Shaping a nanobody for an acidic helical surface

How does a binder grip a surface crowded with carboxylates? Acidic side chains give up water reluctantly unless offered hydrogen bonds or positive charge, while the nonpolar patches between them need a close fit. A mostly helical site on a GST N-terminal domain-containing protein from the Bacteroidota/Chlorobiota group poses this problem.

Target: MITLYRRPDGEEADEIQAALDEMVVAYETETIEGEAARPDDVPTLPALRDDGDVITGAEALREHLDHLCELMAEWDRFQSDACYVDGEGTVC

Starting nanobody: EVQLVESGGGLVQPGGSLRLSCAASGFHILVFWMSWVRQAPGKGLEWIGRIKVSGNTDYNPSLESLVTISRDNSKNTLYLQMNSLRAEDTATYYCAREQYIDDYGNTYMDYWGQGTTVTVSS

This is the structural model for those sequences.
């Protein structure tokens, strides 16, 4: 499960969300208004939570998104390998 | 291994147009800011512009009317379209990946291509 923690406005958060949308990956968005709403284990915004791991910081976020993009590409190749060719053509 | 390989350079007439390509491997251009930079013979580096993760672009104001940066994320390829070329546009053109230095939006270019040479001459 991937959760994007973000402020209502912000170019960096918008870019992370655009990348996640392009990857066709399932994620949830938590919009944080005010410091009290920010989870204790999320030190800065924007942040990603990926199976309990919290990623923050612009450099680390870009590297994590690149990793997610590769995982999604591997998943797509796995689904394509489930396709087969019979005597009439490709069946998926 | 991160690699950037520019292509599409060559000899072009003044007033002509040219599209350069930058093929990326070892990372996904979708998730990085990507820039074009050029260096005319005997001169320093001149930033042309970038495409951001959102798909939005920033251009050097002096070049904005002459250039367009685009990408094809499915081909992991960055493009530079140049129009109305002049002799002063003769340069080696590089693509580069931008990486953050800090959380304040400062970046540096951590990987560069080898460059492709454009010569504008009659």
């Amino acid at each position: 499960m991937i959760t994007l923690y973000r402020r209502p406005d912000g170019e960096e958060a918008d870019e992370i969300q655009a990348a996640l949308d392009e990857m066709v990956v399932a994620y949830e968005t938590e919009t944080i208004e005010g410091e009290a709403a920010r989870p204790d284990d999320v030190p800065t915004l924007p942040a990603l939570r990926d199976d309990g791991d919290v990623i923050t910081g612009a450099e680390a976020l870009r590297e994590h998104l690149d990793h997610l993009c590769e995982l999604m590409a591997e998943w797509d190749r796995f689904q394509s390998d489930a396709c087969y060719v019979d005597g009439e053509g490709t069946v998926c | 291994e991160v690699q950037l390989v520019e292509s599409g350079g060559g000899l072009v007439q003044p007033g002509g147009s040219l599209r350069l390509s930058c093929a990326a491997s070892g990372f996904h251009i979708l998730v990085f800011w990507m820039s074009w930079v050029r260096q005319a013979p005997g001169k320093g580096l001149e930033w042309i512009g970038r495409i951001k993760v959102s798909g939005n672009t920033d251009y050097n104001p002096s070049l904005e009317s002459l250039v367009t940066i685009s990408r094809d994320n499915s081909k992991n390829t960055l493009y530079l379209q140049m129009n109305s070329l002049r002799a002063e546009d003769t340069a080696t053109y590089y693509c580069a990946r931008e990486q953050y230095i800090d959380d304040y939006g400062n970046t540096y270019m951590d990987y560069w291509g080898q460059g492709t040479t454009v010569t504008v001459s009659s």

All structures and binding effects here are computed estimates, not measurements. Numbering is sequential along each chain, not by antibody convention, and residues are the binder's unless assigned to the target. Each step edits the best design so far, and only improvements are kept.

1. V31 in CDR1 rests against target L65 and D66. Does V31L impair binding? Result: Yes, predicted binding is severely impaired. No reliable pose emerges, which suggests that the site has little room for a longer side chain.

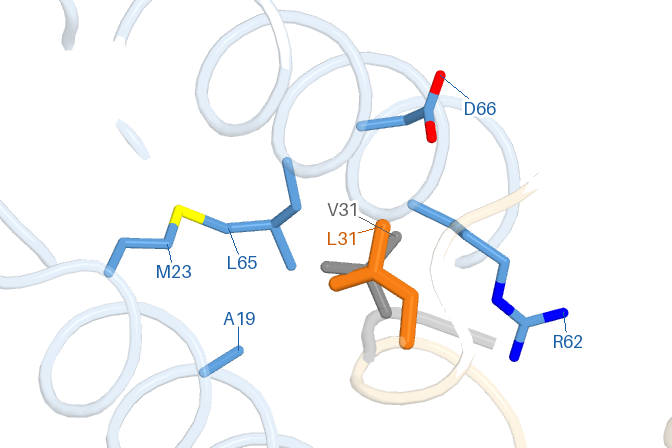
V31L near target L65 and D66, with the old side chain gray, the new one orange and target residues blue. Throughout, dashed lines are the polar contacts of just the one model drawn; the discussion ignores those that don't recur across predictions.

2. F27 in CDR1 only grazes target D66. Does the F27N variant lose affinity? Result: Yes, it loses predicted affinity, and its placement is uncertain. So faint a contact hardly explains this; the ring may instead support the loop's shape.

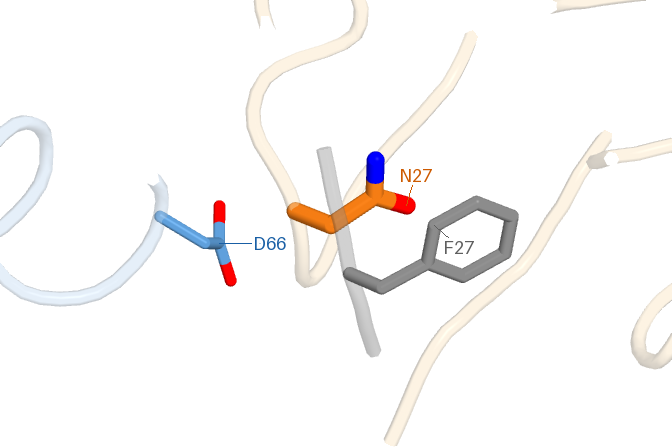
F27N beside target D66.

3. V53 in CDR2 lies against target E15 and A19, its backbone hydrogen bonding to that glutamate. F27 and D102 skim target D66 and A58, respectively. Would F27M+V53Y+D102Y outcompete the best design so far? Result: No, it is predicted to lose badly, with no dependable pose. Tyrosine may crowd position 53, but no edit can be blamed individually.

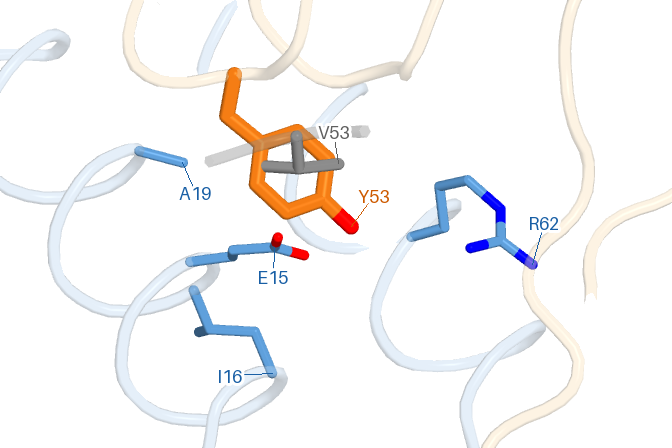
V53Y among target E15, I16, A19 and R62.

4. W33 in CDR1 hydrogen bonds to target E15 and presses against it and target R62. Suppose W33S is introduced: what happens to binding? Result: It is expected to weaken sharply. The complex is poorly defined, perhaps because serine cannot replace the ring's support in this design.

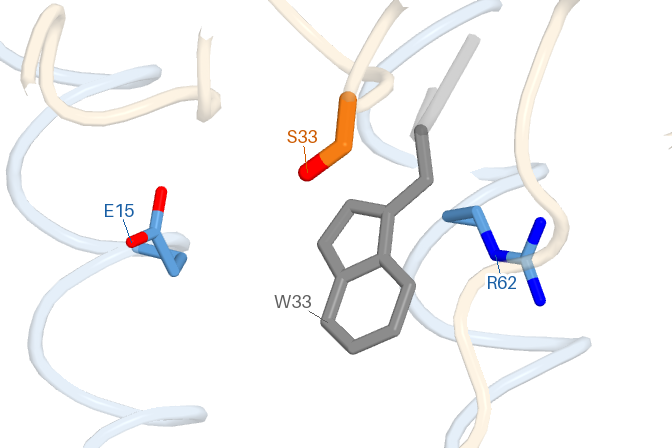
W33S with target E15 and R62.

5. W33Y puts a different aromatic ring where tryptophan meets target E15 and R62. Does it improve binding, or is it a liability? Result: It is a predicted liability, again without a trustworthy pose. Aromatic character alone seems insufficient here.

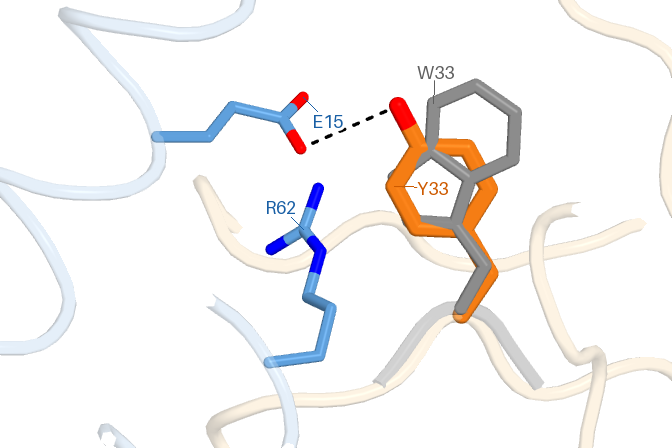
W33Y with target E15 and R62.

6. F32 in CDR1 contacts target R62 and D66. Does the F32Y variant bind more tightly than the best design so far? Result: Yes, modelled binding is tighter, and F32Y is kept. Y32 stays against target R62 but loses the aspartate contact, while L30 gains target M23. The added hydroxyl may suit these polar surroundings and let the loop settle differently.

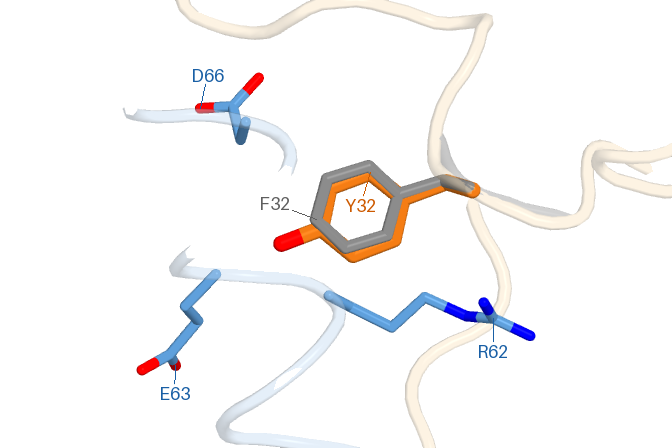
F32Y near target R62, E63 and D66.

7. H28 in CDR1 sits against target D66, C69 and E70, hydrogen bonding to the glutamate and, through its backbone, to the aspartate. Does H28L impair binding? Result: Yes, computed binding suffers greatly, and no credible pose remains. Leucine probably leaves this acidic patch short of a polar partner.

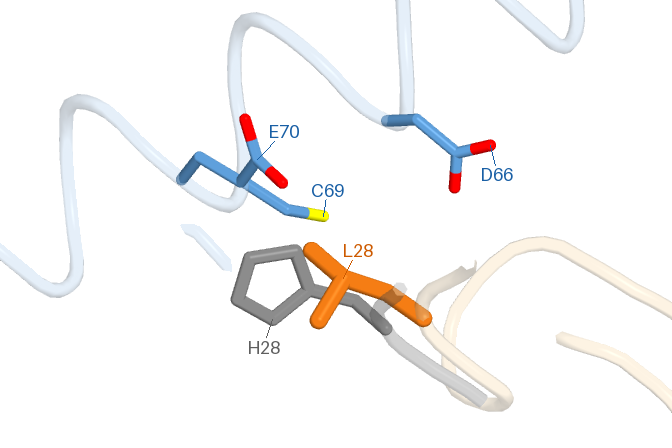
H28L beside target D66, C69 and E70.

8. Y100 in CDR3 leans on target A58 and R62 and hydrogen bonds to the arginine. Does the Y100P variant lose affinity? Result: No, it gains predicted affinity, and Y100P is kept. Proline gives up the hydrogen bond but still touches those residues and adds target E12. W33, V53 and D103 gain contacts with target E11, A18 and G10, respectively. A compact, rigid residue may let the loops seat more closely.

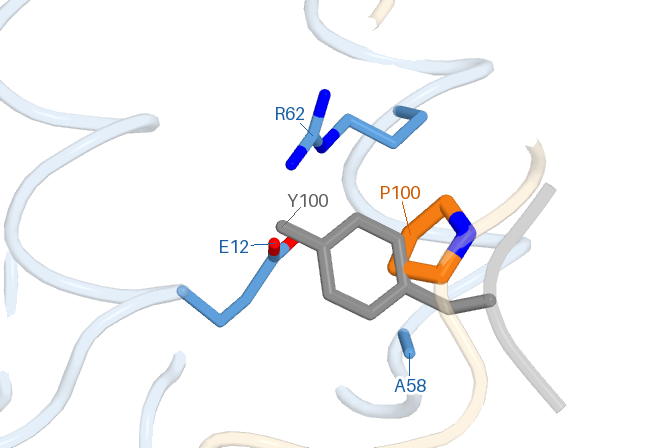
Y100P near target E12, A58 and R62, with the old binder laid onto the new pose.

9. W33 now touches target E11 and E15, still hydrogen bonding to the latter. Would W33P outcompete the best design so far? Result: Plausibly not; they are predicted to be evenly matched, so W33 stays. Proline only brushes target E15 and R62. The S54 backbone gains a hydrogen bond to target E15, and Q99 bonds to the backbone of target A58, which P100 leaves. These shifts may offset the missing ring, though the background differs from that of steps 4 and 5.

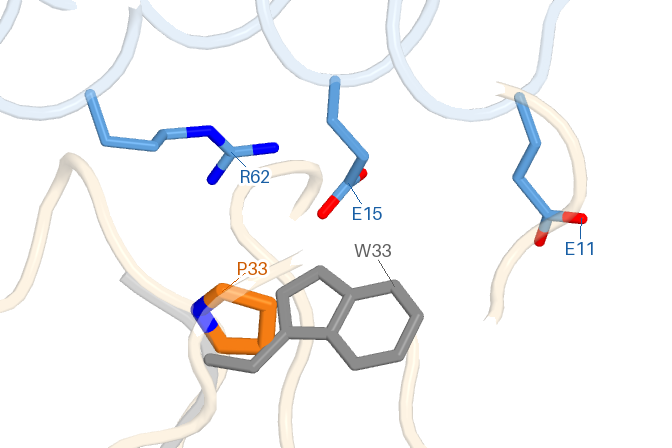
W33P with target E11, E15 and R62.

10. W33 meets target E11 and E15, whereas G55 in CDR2 and N106 in CDR3 make no lasting contact. Suppose W33P+G55R+N106D is introduced: what happens to binding? Result: It is predicted to improve, and all three edits are kept. R55 forms a salt bridge with target E22, P33 skims target R62, and D106 stays unengaged. L30 gains target A19, M23 and C69, while P100 loses target A58. Since W33P alone is neutral, the salt bridge is a plausible contributor, but its effect is not isolated.

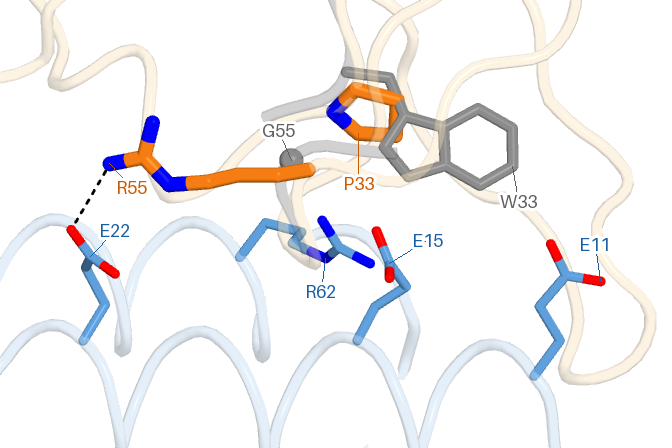
W33P+G55R with target E11, E15, E22 and R62.

11. V31 nestles against target L65 and D66, and its backbone now hydrogen bonds to target R62. Does V31N improve binding, or is it a liability? Result: It is a serious predicted liability, leaving the pose unresolved. Together with step 1, this suggests a need for a side chain both small and nonpolar.

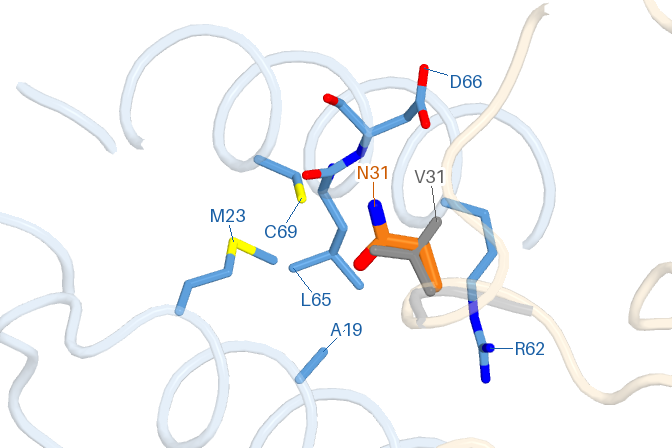
V31N laid onto the earlier design's pose, near target M23, R62, L65 and D66.

12. I29 in CDR1 has no stable contact, R55 pairs with target E22, and P100 touches target E12 and R62. Does I29L+R55G+P100Y bind more tightly than the best design so far? Result: No, modelled binding is far weaker. L29 and G55 are unengaged, while Y100 spreads across target E11, E12, E15 and R62. Framework N73 and Q99 lose their hydrogen bonds, and D103 sits near the like charge of target E12. That repulsion and the lost salt bridge may both contribute.

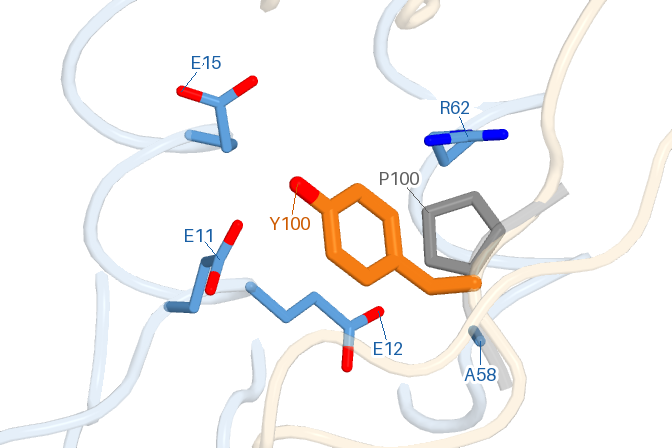
P100Y among target E11, E12, E15, A58 and R62.

13. P33 scarcely reaches target R62. Does P33Y impair binding? Result: Yes, predicted binding is impaired. Tyrosine hydrogen bonds to target E11 and touches target E15, and P100 regains target A58, but Q99 loses its bond to that alanine. The added contacts do not explain the decline; loop shape may matter more.

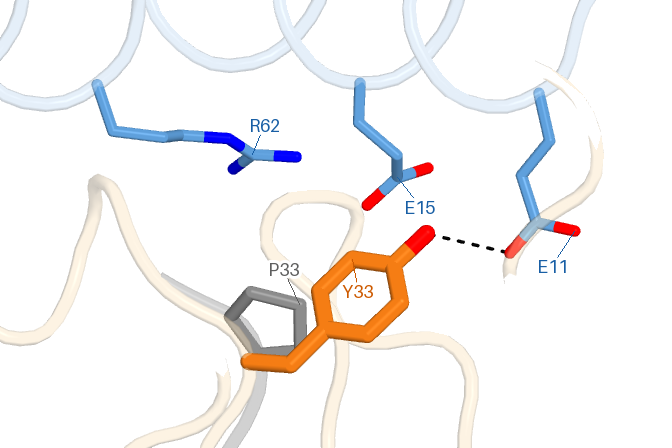
P33Y with target E11, E15 and R62.

14. Y32 lies against target R62. Does the Y32Q variant lose affinity? Result: Yes, computed affinity falls. Glutamine retains that contact, and the G105 backbone gains a hydrogen bond to target E11, but K52 loses its salt bridge there and Q99 its bond to target A58. A flat ring may position the neighboring loops better than a flexible amide does.

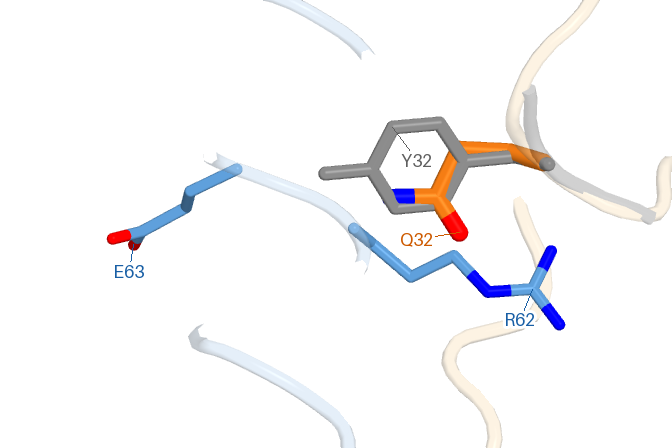
Y32Q beside target R62 and E63.

15. V53 touches target E15, A18 and A19, with a backbone hydrogen bond to the glutamate. Would V53N outcompete the best design so far? Result: Plausibly not; predicted binding is about equal, so V53 stays. Asparagine loses target A18 but hydrogen bonds to target R62, and framework R71 forms a salt bridge with target E22. Polar gains may balance the lost nonpolar contact.

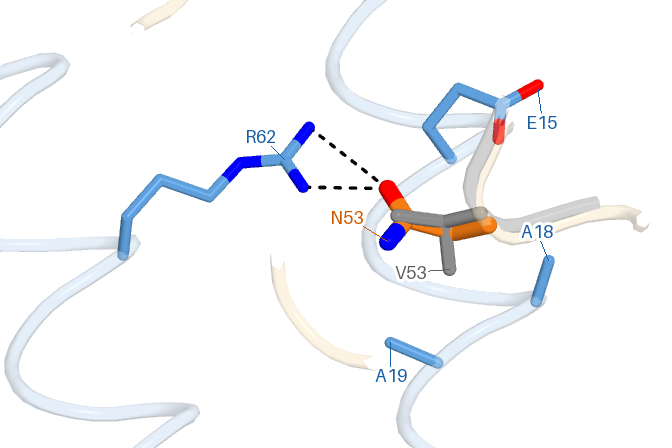
V53N among target E15, A18, A19 and R62.

16. H28 hydrogen bonds to target D66 and E70, K52 in CDR2 pairs with target E11, and Y104 in CDR3 grazes that same residue. Suppose H28K+K52Y+Y104N is introduced: what happens to binding? Result: It is expected to weaken. K28 trades histidine's side-chain hydrogen bonds for a salt bridge with target E70, Y52 still touches target E15 but cannot pair charges, and N104 remains marginal. Losing the K52 salt bridge is a possible cause, though the edits are not separated.

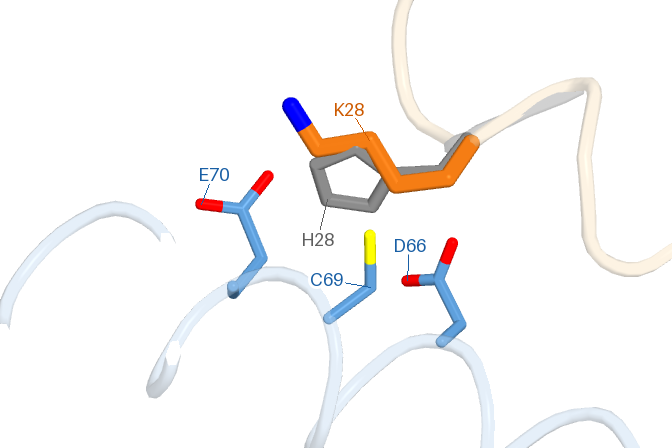
H28K beside target D66, C69 and E70.

17. S54 in CDR2 hydrogen bonds to target E15 through its backbone and hydroxyl. Does S54K improve binding, or is it a liability? Result: Neither; it is predicted to be neutral, so S54 stays. Lysine keeps the backbone bond and forms salt bridges with target E11 and D14. These may merely repay the lost hydroxyl bond and the cost of ordering a long side chain.

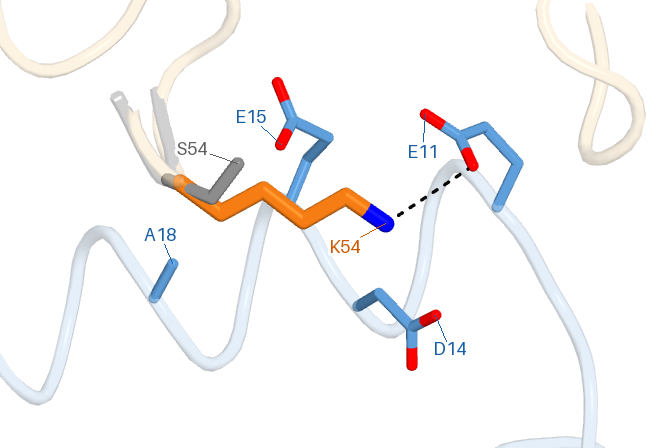
S54K near target E11, D14, E15 and A18.

18. F27 brushes target D66, V53 fits against target E15, A18 and A19, and P100 meets target E12 and R62. Does F27Y+V53Y+P100Y bind more tightly than the best design so far? Result: No, predicted binding is much weaker. Y27 stays peripheral, Y53 loses target A18, and Y100 hydrogen bonds to target E11. As in step 12, Q99 loses its hydrogen bond and D103 lies near the charge of target E12. Bulk at position 100 may disturb CDR3, though the other edits could share the blame.

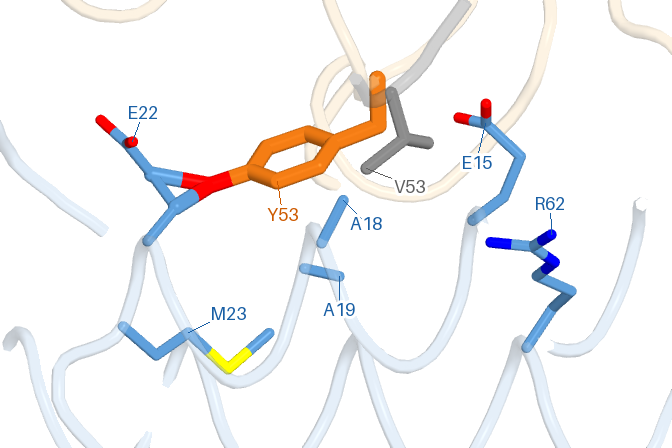
V53Y among target E15, A18, A19, E22, M23 and R62.

19. H28 bonds to target D66 and E70, and Q99 engages target A58 and E59. D103 in CDR3 hydrogen bonds to the backbone of target E11, E12 and A13. Does H28R+Q99Y+D103N impair binding? Result: Yes, modelled binding is heavily impaired. R28 retains only target C69, Y99 lies along target E59, R62 and E63, and N103 switches to the backbone of target A58. Aspartate suits the exposed backbone NH groups at the start of a helix, so losing that cap may be costly, but no edit is isolated.

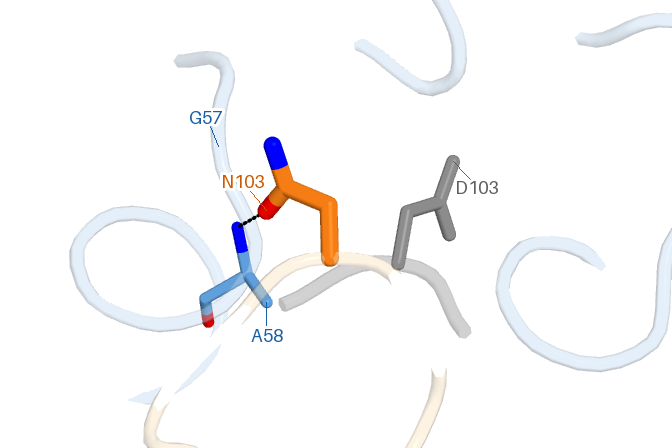
D103N near target G57 and A58, with the old binder laid onto the new pose.

The best design overall comes from step 10 and carries F32Y+W33P+G55R+Y100P+N106D. It is predicted to bind far better than the start, with moderate confidence in its interface.

Final nanobody: EVQLVESGGGLVQPGGSLRLSCAASGFHILVYPMSWVRQAPGKGLEWIGRIKVSRNTDYNPSLESLVTISRDNSKNTLYLQMNSLRAEDTATYYCAREQPIDDYGDTYMDYWGQGTTVTVSS

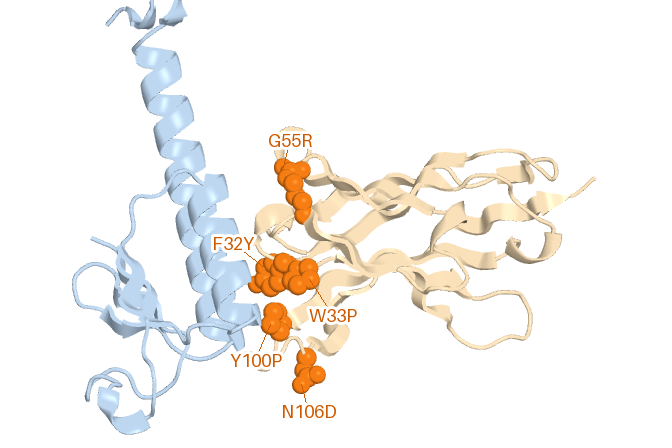
The final complex, with the target pale blue, the binder pale orange and side chains that differ from the start as orange spheres.

What does this target want from a binder? In CDR1, the predictions favor histidine at 28 for target D66 and E70, a small nonpolar valine at 31 against target L65, and tyrosine at 32 against target R62, with L30 covering the patch around target M23. In CDR2, the favored design offers positive K52 and R55 to target E11 and E22, and backbone hydrogen bonds to target E15. Position 53 accepts valine or asparagine, and 54 serine or lysine. In CDR3, the predictions favor proline at 100, alongside Q99 and D103 bonding to the target's backbone. In that setting, proline also serves at 33.

The predictions argue against longer or polar side chains at 31, leucine at 28, asparagine at 27, glutamine at 32, serine or tyrosine at 33, and tyrosine at 100. Tyrosine at 53 is suspect, though seen only in combinations. Even on this acidic surface, extra salt bridges do not guarantee better predicted binding.